Nanobody side chains at the surface of RclR

The surface the binder covers is mostly helical, with a short stretch of loop, and it mixes hydrophobic side chains, charged groups and exposed backbone. It belongs to the RCS-specific HTH-type transcriptional activator RclR from Eubacteriales, and the binder is a nanobody. All structures and binding outcomes here are computed predictions, with no experiment behind them.

Target sequence: MLLAETETIRSQNIETNGVDIERVKTMMQYIHEHYMERLTLGSIANAANISNRECARCFQRCIGISPVNYLNDYRVRMAAQMLLQTSDSVLTISENCGFSSSSYFARVFHDAMNCTPKEYRRDH

Starting nanobody: QLQLVESGGGLVQAGGSMRLSCAASRNIILYGIGWHRQAPGKQRELVAKIGSDSTTYADSVKGRFTISRDNTKNTVYLQMNSLKVEDTAVYYCAATPQGSLLDYWGQGTQVTVSS

In silico complex, binder last:
């Protein structure tokens, strides 16, 4: 009878390494400070001195969403606050949150909130 | 994708204690994690939330409930002491990436406090 130790060398399952966490923290902070501006994957990645590819991989490993989806989600959060805290038009809020078109903003907002920006303001 | 599994709920007498656990399917260091509850006929409300540098509690539970996290086990806990009948609810664990509106939710665990 052999118990070859099956050396179940299941390499320890993945711990997100500390370098990845610090890179994503840095890139999140950059997004929080610059979301209203024209951002690219390249500008986000440059905040952590890494490539676009590594930026996307770090975000996927650490929080399971893409950098672009994270940016859009943050922008919707800020827009939702502005909708309730100001009387600015939906168009103005879209621009102030960094969206390049109001139709794209409306789609991203609806996907995140399950309602339109106008409905959100009315119902809150 | 992040999956959350609550455990530890059940029946407890008023004045008693209970600890809820929320196990996450991945590392939660970059998440804010919270417990919410929904009593019959009421809206879901935040009970407690733990981020990287802060904790927040609903006024109704301050001094009685404590949220904590163990990042090495990807688990968040809610210690509930001095339980009252009005704490009866389904308790949900929720996780949100820092600065995001995207919430991940568990399926909930029932807590019932009997007098």
């Amino acid at each position: 009878m052999l118990l070859a130790e099956t050396e179940t060398i299941r390499s320890q399952n993945i711990e997100t390494n500390g370098v990845d966490i610090e890179r994503v923290k840095t890139m999140m902070q950059y997004i929080h400070e610059h979301y209203m501006e024209r951002l690219t994957l390249g500008s986000i990645a440059n905040a952590a001195n890494i490539s676009n590819r590594e930026c996307a991989r770090c975000f996927q490993r650490c929080i399971g969403i893409s950098p672009v989806n994270y940016l859009n989600d943050y922008r919707v959060r800020m827009a939702a606050q502005m909708l309730l805290q100001t009387s600015d038009s939906v168009l103005t809020i879209s621009e102030n949150c960094g969206f390049s078109s109001s139709s794209y903003f409306a789609r991203v907002f609806h996907d995140a909130m399950n309602c339109t920006p106008k409905e959100y303001r009315r119902d809150h | 994708q992040l999956q959350l599994v609550e455990s530890g709920g059940g029946l407890v007498q008023a004045g008693g204690s209970m600890r809820l656990s929320c196990a996450a399917s991945r590392n939660i260091i970059l998440y804010g994690i919270g417990w919410h509850r929904q009593a019959p006929g009421k809206q879901r409300e935040l009970v407690a939330k733990i981020g990287s540098d802060s904790t927040t509690y609903a006024d109704s539970v301050k001094g009685r409930f404590t949220i904590s996290r163990d990042n090495t086990k990807n688990t968040v806990y809610l210690q509930m002491n001095s339980l009252k009948v009005e704490d009866t609810a389904v308790y949900y664990c929720a996780a949100t990436p820092q600065g995001s509106l995207l919430d991940y939710w568990g399926q909930g665990t029932q807590v019932t406090v009997s007098s």

Numbering runs sequentially along each chain, without an antibody scheme. At the start, the binder's CDR1 loop lies against target Ile21, Ile63 and their neighbours, while CDR3 reaches target Ile65, Tyr70, Asp73, Val76 and Arg77. Every swap is made in the template, meaning the best nanobody so far.

Trial 1 makes Leu102→His in CDR3, where the leucine rests on target Ile65. The predicted consequence for complex formation is a large gain, and this becomes the template. Histidine keeps that contact, binder Tyr31 adds a hydrogen bond to the target Cys62 backbone, and binder Pro97 and Leu101 settle against target Ile63 and Asp73, respectively. The more polar ring may help the whole loop sit better.

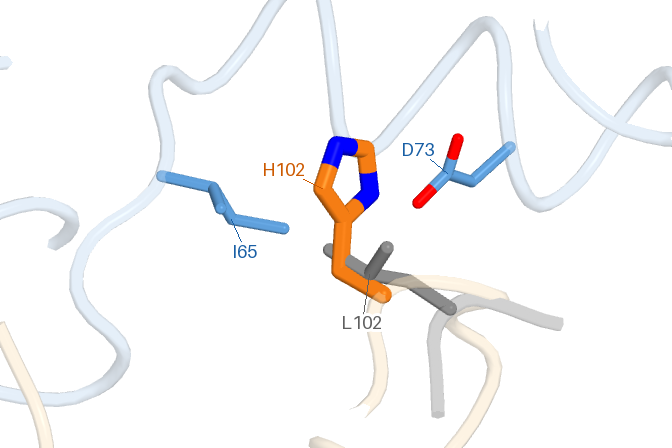
Leu102→His beside target Ile65 and Asp73, with the old side chain gray, the new one orange and target residues blue. Throughout, dashed lines are the polar contacts of just the one model drawn; a bond that most other predictions lack is treated as absent in the text.

Trial 2 combines Leu30→Phe, Leu101→Lys and Tyr104→Phe. In CDR1, Leu30 nestles among target Ile21, Val24, Lys25, Cys62 and Ile63. In CDR3, Leu101 lies against target Asp73, Val76 and Arg77, and Tyr104 hydrogen-bonds to the target Ile63 backbone. The verdict is greatly reduced predicted binding. No reliable bound arrangement emerges. Putting a charge beside Val76 may be costly, but the swaps cannot be separated.

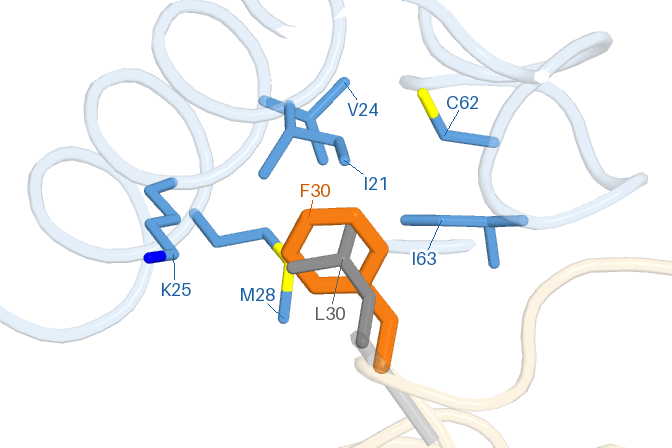
Leu30→Phe among target Ile21, Val24, Lys25, Met28 and Ile63.

Trial 3 pairs Pro97→Asp with Leu101→Asp, replacing CDR3 residues that touch target Ile63 and the Val76 patch. Against the template, the computed outcome is strongly negative. The variant cannot be placed with confidence. Carboxylates probably suit these nonpolar contacts poorly, and target Asp73 may repel them.

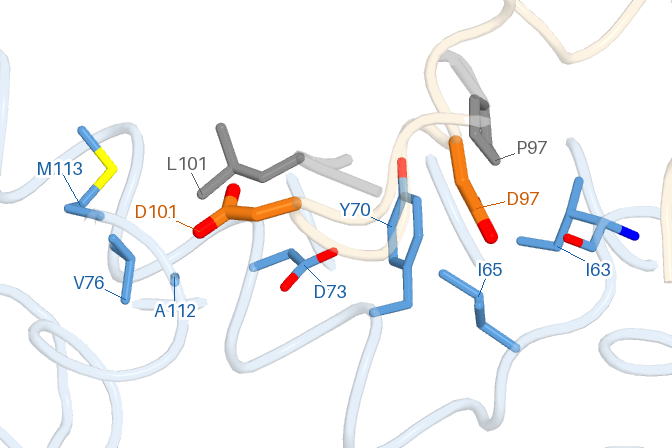
Pro97→Asp and Leu101→Asp, laid onto the template's pose, near target Ile63, Asp73 and Val76.

Trial 4 makes Tyr31→His in CDR1. The tyrosine leans on target Ile63 and hydrogen-bonds to the backbone there and at Cys62. Binding is expected to fall sharply. Histidine still touches Ile63 but lacks those bonds, and binder Arg26 and Tyr104 also lose bonds to the target backbone. A smaller, more polar ring may be a poor partner for isoleucine.

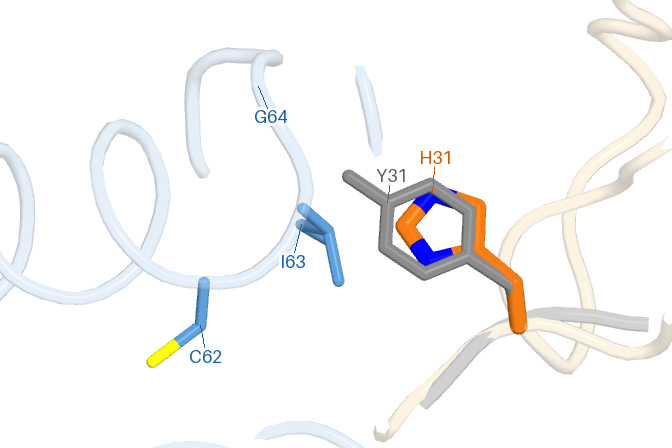
Tyr31→His beside target Cys62, Ile63 and Gly64.

Trial 5 makes Pro97→Leu, changing another contact with target Ile63. The modelled consequence is a large loss. Leucine reaches target Tyr70 as well as Ile63, but binder Ser100 loses its contact with Tyr70 and its hydrogen bond to target Asp73. Proline's rigid ring plausibly holds CDR3 in shape.

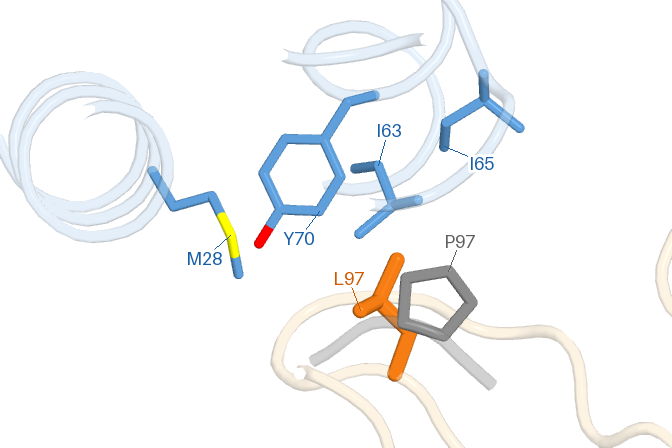
Pro97→Leu among target Met28, Ile63, Ile65 and Tyr70.

Trial 6 joins Leu101→Ser, at the target's Val76 patch, with Tyr104→Gly, at its Ile63 backbone. The predicted verdict is much weaker binding. No dependable pose is found. Both swaps remove bulk, probably leaving too little to grip the target.

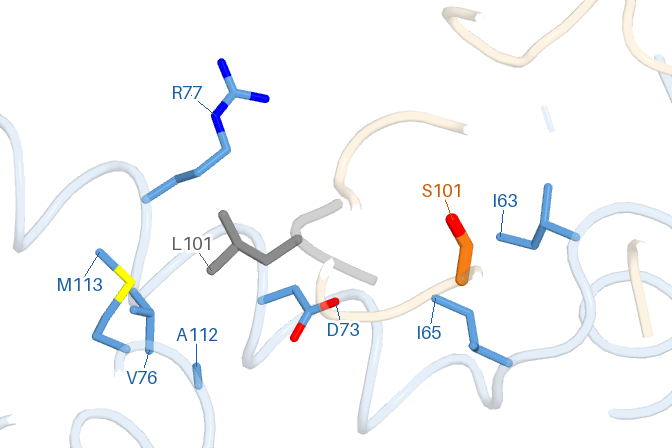
Leu101→Ser, laid onto the template's pose, near target Asp73, Val76 and Arg77.

Trial 7 makes Ile29→Val and Tyr31→Phe in CDR1. Ile29 touches target Ile21, while Tyr31 meets target Cys62 and Ile63. The computed outcome is positive for binding, and both swaps enter the template. Valine only grazes Ile21, and phenylalanine stays on Ile63 without the hydrogen bonds. Those bonds thus appear dispensable, although the contacts do not explain the gain.

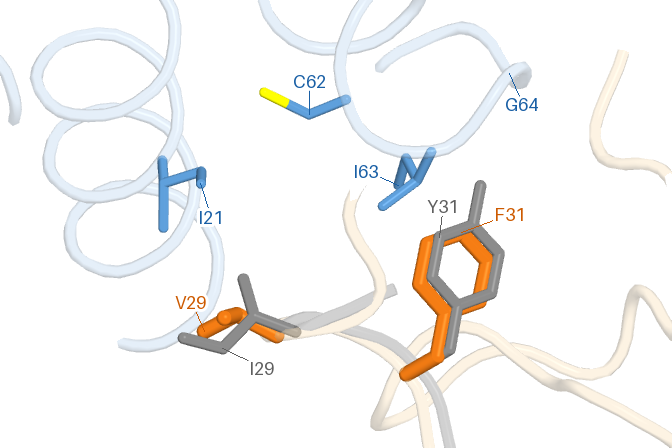
Ile29→Val and Tyr31→Phe with target Ile21, Cys62, Ile63 and Gly64.

Trial 8 combines Gly32→Ala, Gln98→Phe and Leu101→Pro. Gly32 has no lasting target contact, while the backbones of Gln98 and Leu101 hydrogen-bond to target Tyr70 and Asp73, respectively. Binding is expected to drop steeply. Phe98 keeps its bond. Pro101 touches target Asp73 and Met113 but loses the bond, along with target Val76 and Arg77. Having no backbone NH to donate, proline is the likeliest cause.

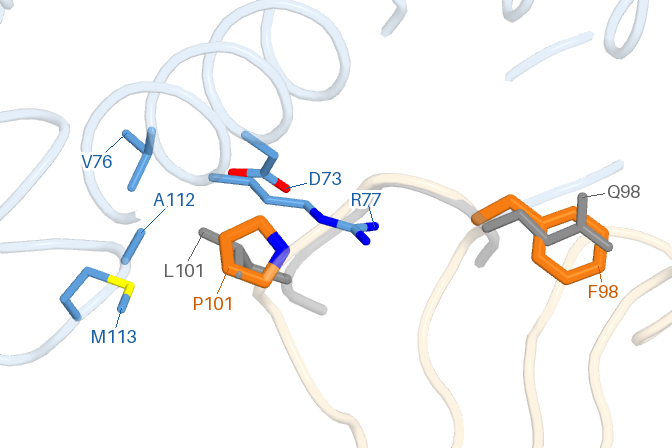
Leu101→Pro and Gln98→Phe with target Asp73, Val76, Arg77 and Met113.

Trial 9 makes Ser100→Lys. The serine sits against target Tyr70 and hydrogen-bonds to Asp73. The predicted consequence is a large loss. The complex has no convincing geometry. Although lysine complements the aspartate's charge, it may be too long for this space.

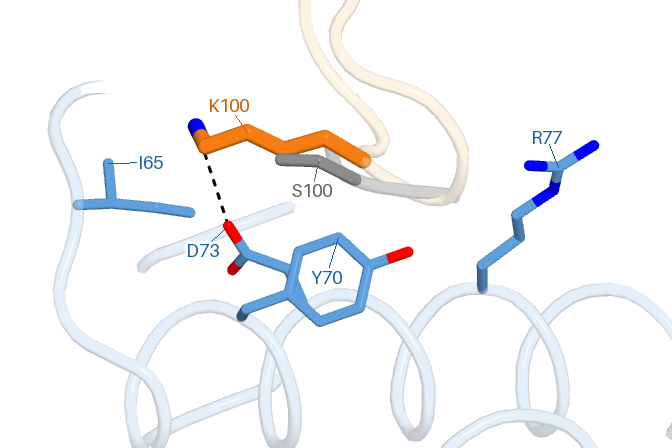
Ser100→Lys among target Ile65, Tyr70, Asp73 and Arg77.

Trial 10 pairs Ser100→Asp with Leu101→Met, both at residues that touch target Asp73. The modelled verdict is greatly reduced binding. The binder's placement is uncertain. Repulsion between the aspartates is a reasonable guess, though methionine may contribute.

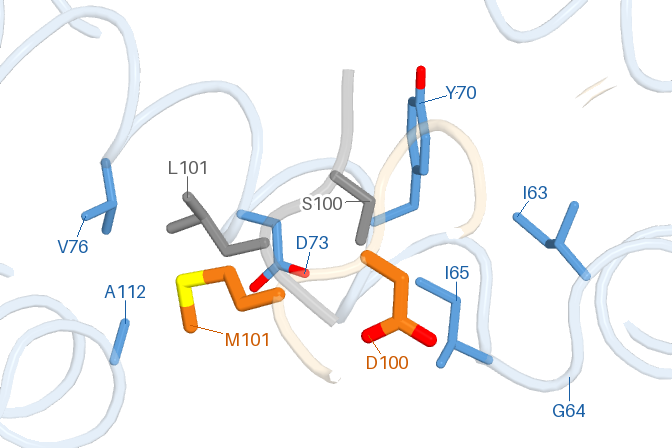
Ser100→Asp and Leu101→Met, laid onto the template's pose, near target Tyr70, Asp73 and Val76.

Trial 11 makes Gly32→Ala alone, at a CDR1 position with no steady target partner. The computed outcome is about flat, and the template keeps glycine. Alanine finds no partner either, which suggests that the loss in trial 8 comes from the other swaps.

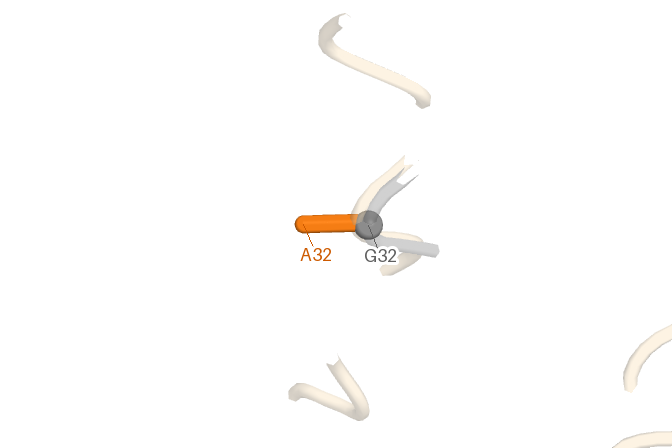
Gly32→Ala, with no target residue near enough to draw.

Trial 12 combines Leu30→Ile, Ser100→His and His102→Trp. The old residues meet the target at the Val24 patch, Asp73 and Ile65, respectively. Binding is expected to fall a long way. No trustworthy pose results. Larger rings may crowd CDR3, but no single swap can be blamed.

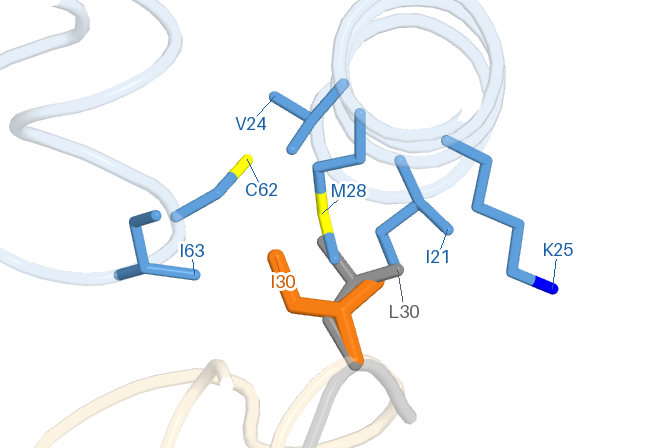
Leu30→Ile among target Ile21, Val24, Lys25, Met28 and Ile63.

Trial 13 makes Gly99→Leu, Ser100→Tyr and His102→Ile. Gly99 brushes target His32, Tyr70, Asp73, Tyr74 and Arg77, while the serine bonds to Asp73 and the histidine rests on Ile65. The predicted consequence is a large loss. Leu99 meets Asp73 and Tyr74, but Tyr100 has no stable contact, Ile102 only skims the target, and binder Leu101 and Tyr104 lose their hydrogen bonds. The added bulk probably displaces the loop.

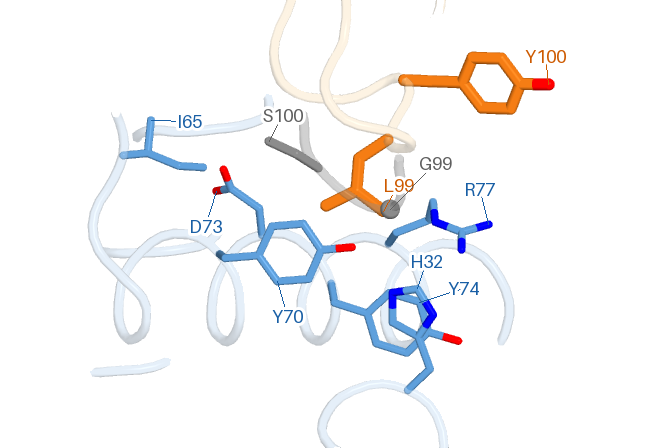
Gly99→Leu and Ser100→Tyr with target Tyr70, Asp73, Tyr74 and Arg77.

Trial 14 combines Arg26→Lys, Gln98→Tyr and Asp103→Gln. In CDR1, Arg26 hydrogen-bonds to the backbone of target Gln60 and Arg61. In CDR3, Gln98 bonds through its backbone to target Tyr70, and Asp103 has no steady contact. The verdict is improved predicted binding, and all three join the template. Lys26 keeps only the Arg61 bond, Tyr98 keeps the backbone bond, and Gln103 stays unengaged. These contacts reveal neither which swap helps nor why.

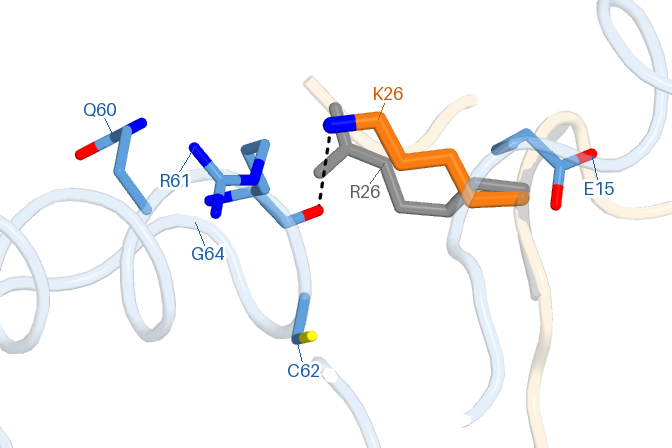
Arg26→Lys near target Glu15, Gln60, Arg61, Cys62 and Gly64.

Trial 15 makes Leu30→Phe alone. In this template the leucine contacts target Ile21, Val24, Lys25, Met28 and Ile63. The computed outcome is negative for binding. Phenylalanine keeps these partners and adds target Cys62, while binder Val29 replaces binder Asn27 against target Ile21. The ring may force CDR1 to shift, so touching more need not mean fitting better.

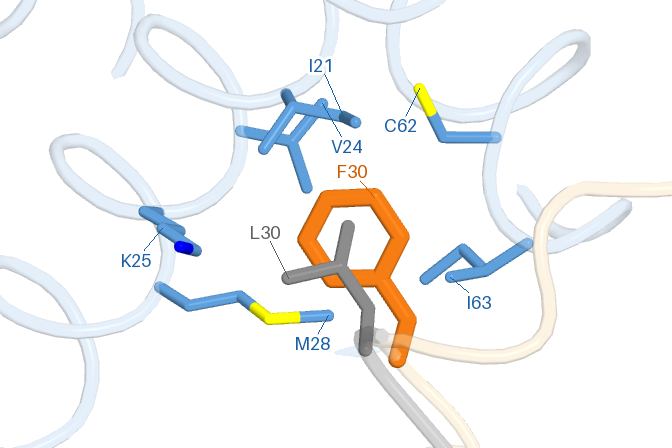
Leu30→Phe among target Ile21, Val24, Lys25, Met28, Cys62 and Ile63.

Trial 16 pairs Phe31→Met, on target Ile63, with Leu101→Val, on target Asp73, Val76 and Arg77. Binding is expected to fall sharply. Methionine retains Ile63, while valine picks up target Met113 but loses Val76 and the backbone bond to Asp73. Valine may be too short, and losing the aromatic ring may also matter.

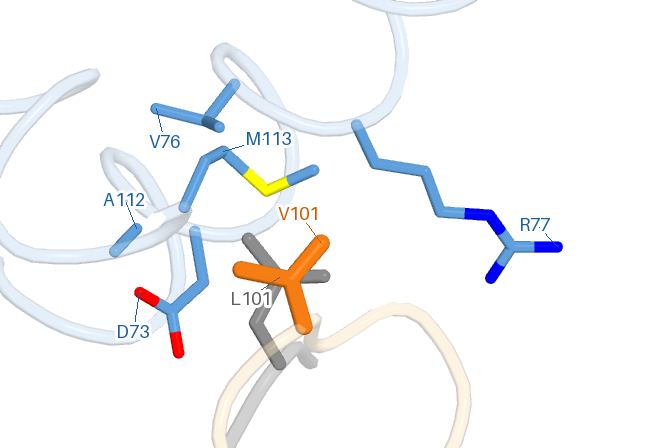
Leu101→Val with target Asp73, Val76, Arg77 and Met113.

Trial 17 makes Gly99→Asp and Tyr104→Ser. The glycine lies lightly against the target helix bearing Tyr74 and Arg77, and the tyrosine hydrogen-bonds to the backbone of target Ile63 and Gly64. The modelled consequence is a large loss. Asp99 touches Tyr74 and forms a salt bridge with Arg77, but Ser104 loses hold of the target. The bridge apparently cannot repay the loss of glycine's compactness, tyrosine's reach, or both.

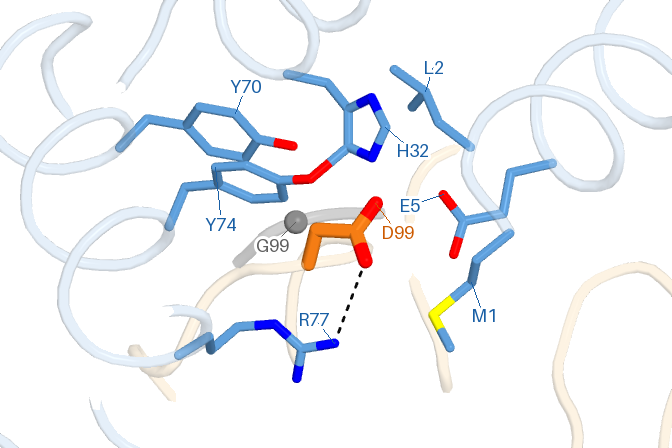
Gly99→Asp near target His32, Tyr70, Tyr74 and Arg77.

The best design is the template from trial 14, carrying Arg26→Lys, Ile29→Val, Tyr31→Phe, Gln98→Tyr, Leu102→His and Asp103→Gln. It is predicted to bind far better than the start, with a confidently modelled interface.

Final nanobody: QLQLVESGGGLVQAGGSMRLSCAASKNIVLFGIGWHRQAPGKQRELVAKIGSDSTTYADSVKGRFTISRDNTKNTVYLQMNSLKVEDTAVYYCAATPYGSLHQYWGQGTQVTVSS

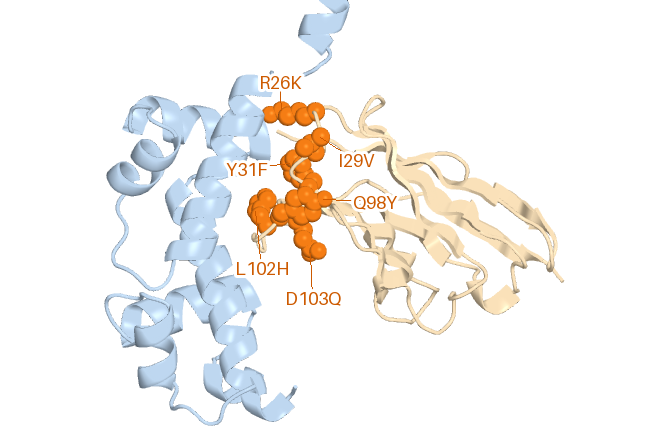
The whole final complex, with the target pale blue, the binder pale orange and side chains that differ from the start as orange spheres.

In the binder's CDR1, the predictions favor leucine at 30 for the hydrophobic patch around target Val24, and phenylalanine or tyrosine at 31 against target Ile63. At the edge, binder Lys26 bonds to the target backbone and binder Asn27 covers target Ile21.

In CDR3, they favor proline at 97 on target Ile63, glycine at 99, and a small hydrogen-bonding serine at 100 facing target Asp73, with the backbone at 98 bonded to target Tyr70. They also favor leucine at 101, reaching target Val76 while its backbone bonds to Asp73, histidine at 102 on target Ile65, and tyrosine at 104 for the target backbone at Ile63 and Gly64. The evidence for binder positions 26, 98, 99, 101 and 104 comes only from combined swaps. The predictions disfavor bulk or charge at 99 and 100, charged or shortened side chains at 101, phenylalanine at 30, histidine at 31, and new contacts that cost the hydrogen bonds to target Asp73.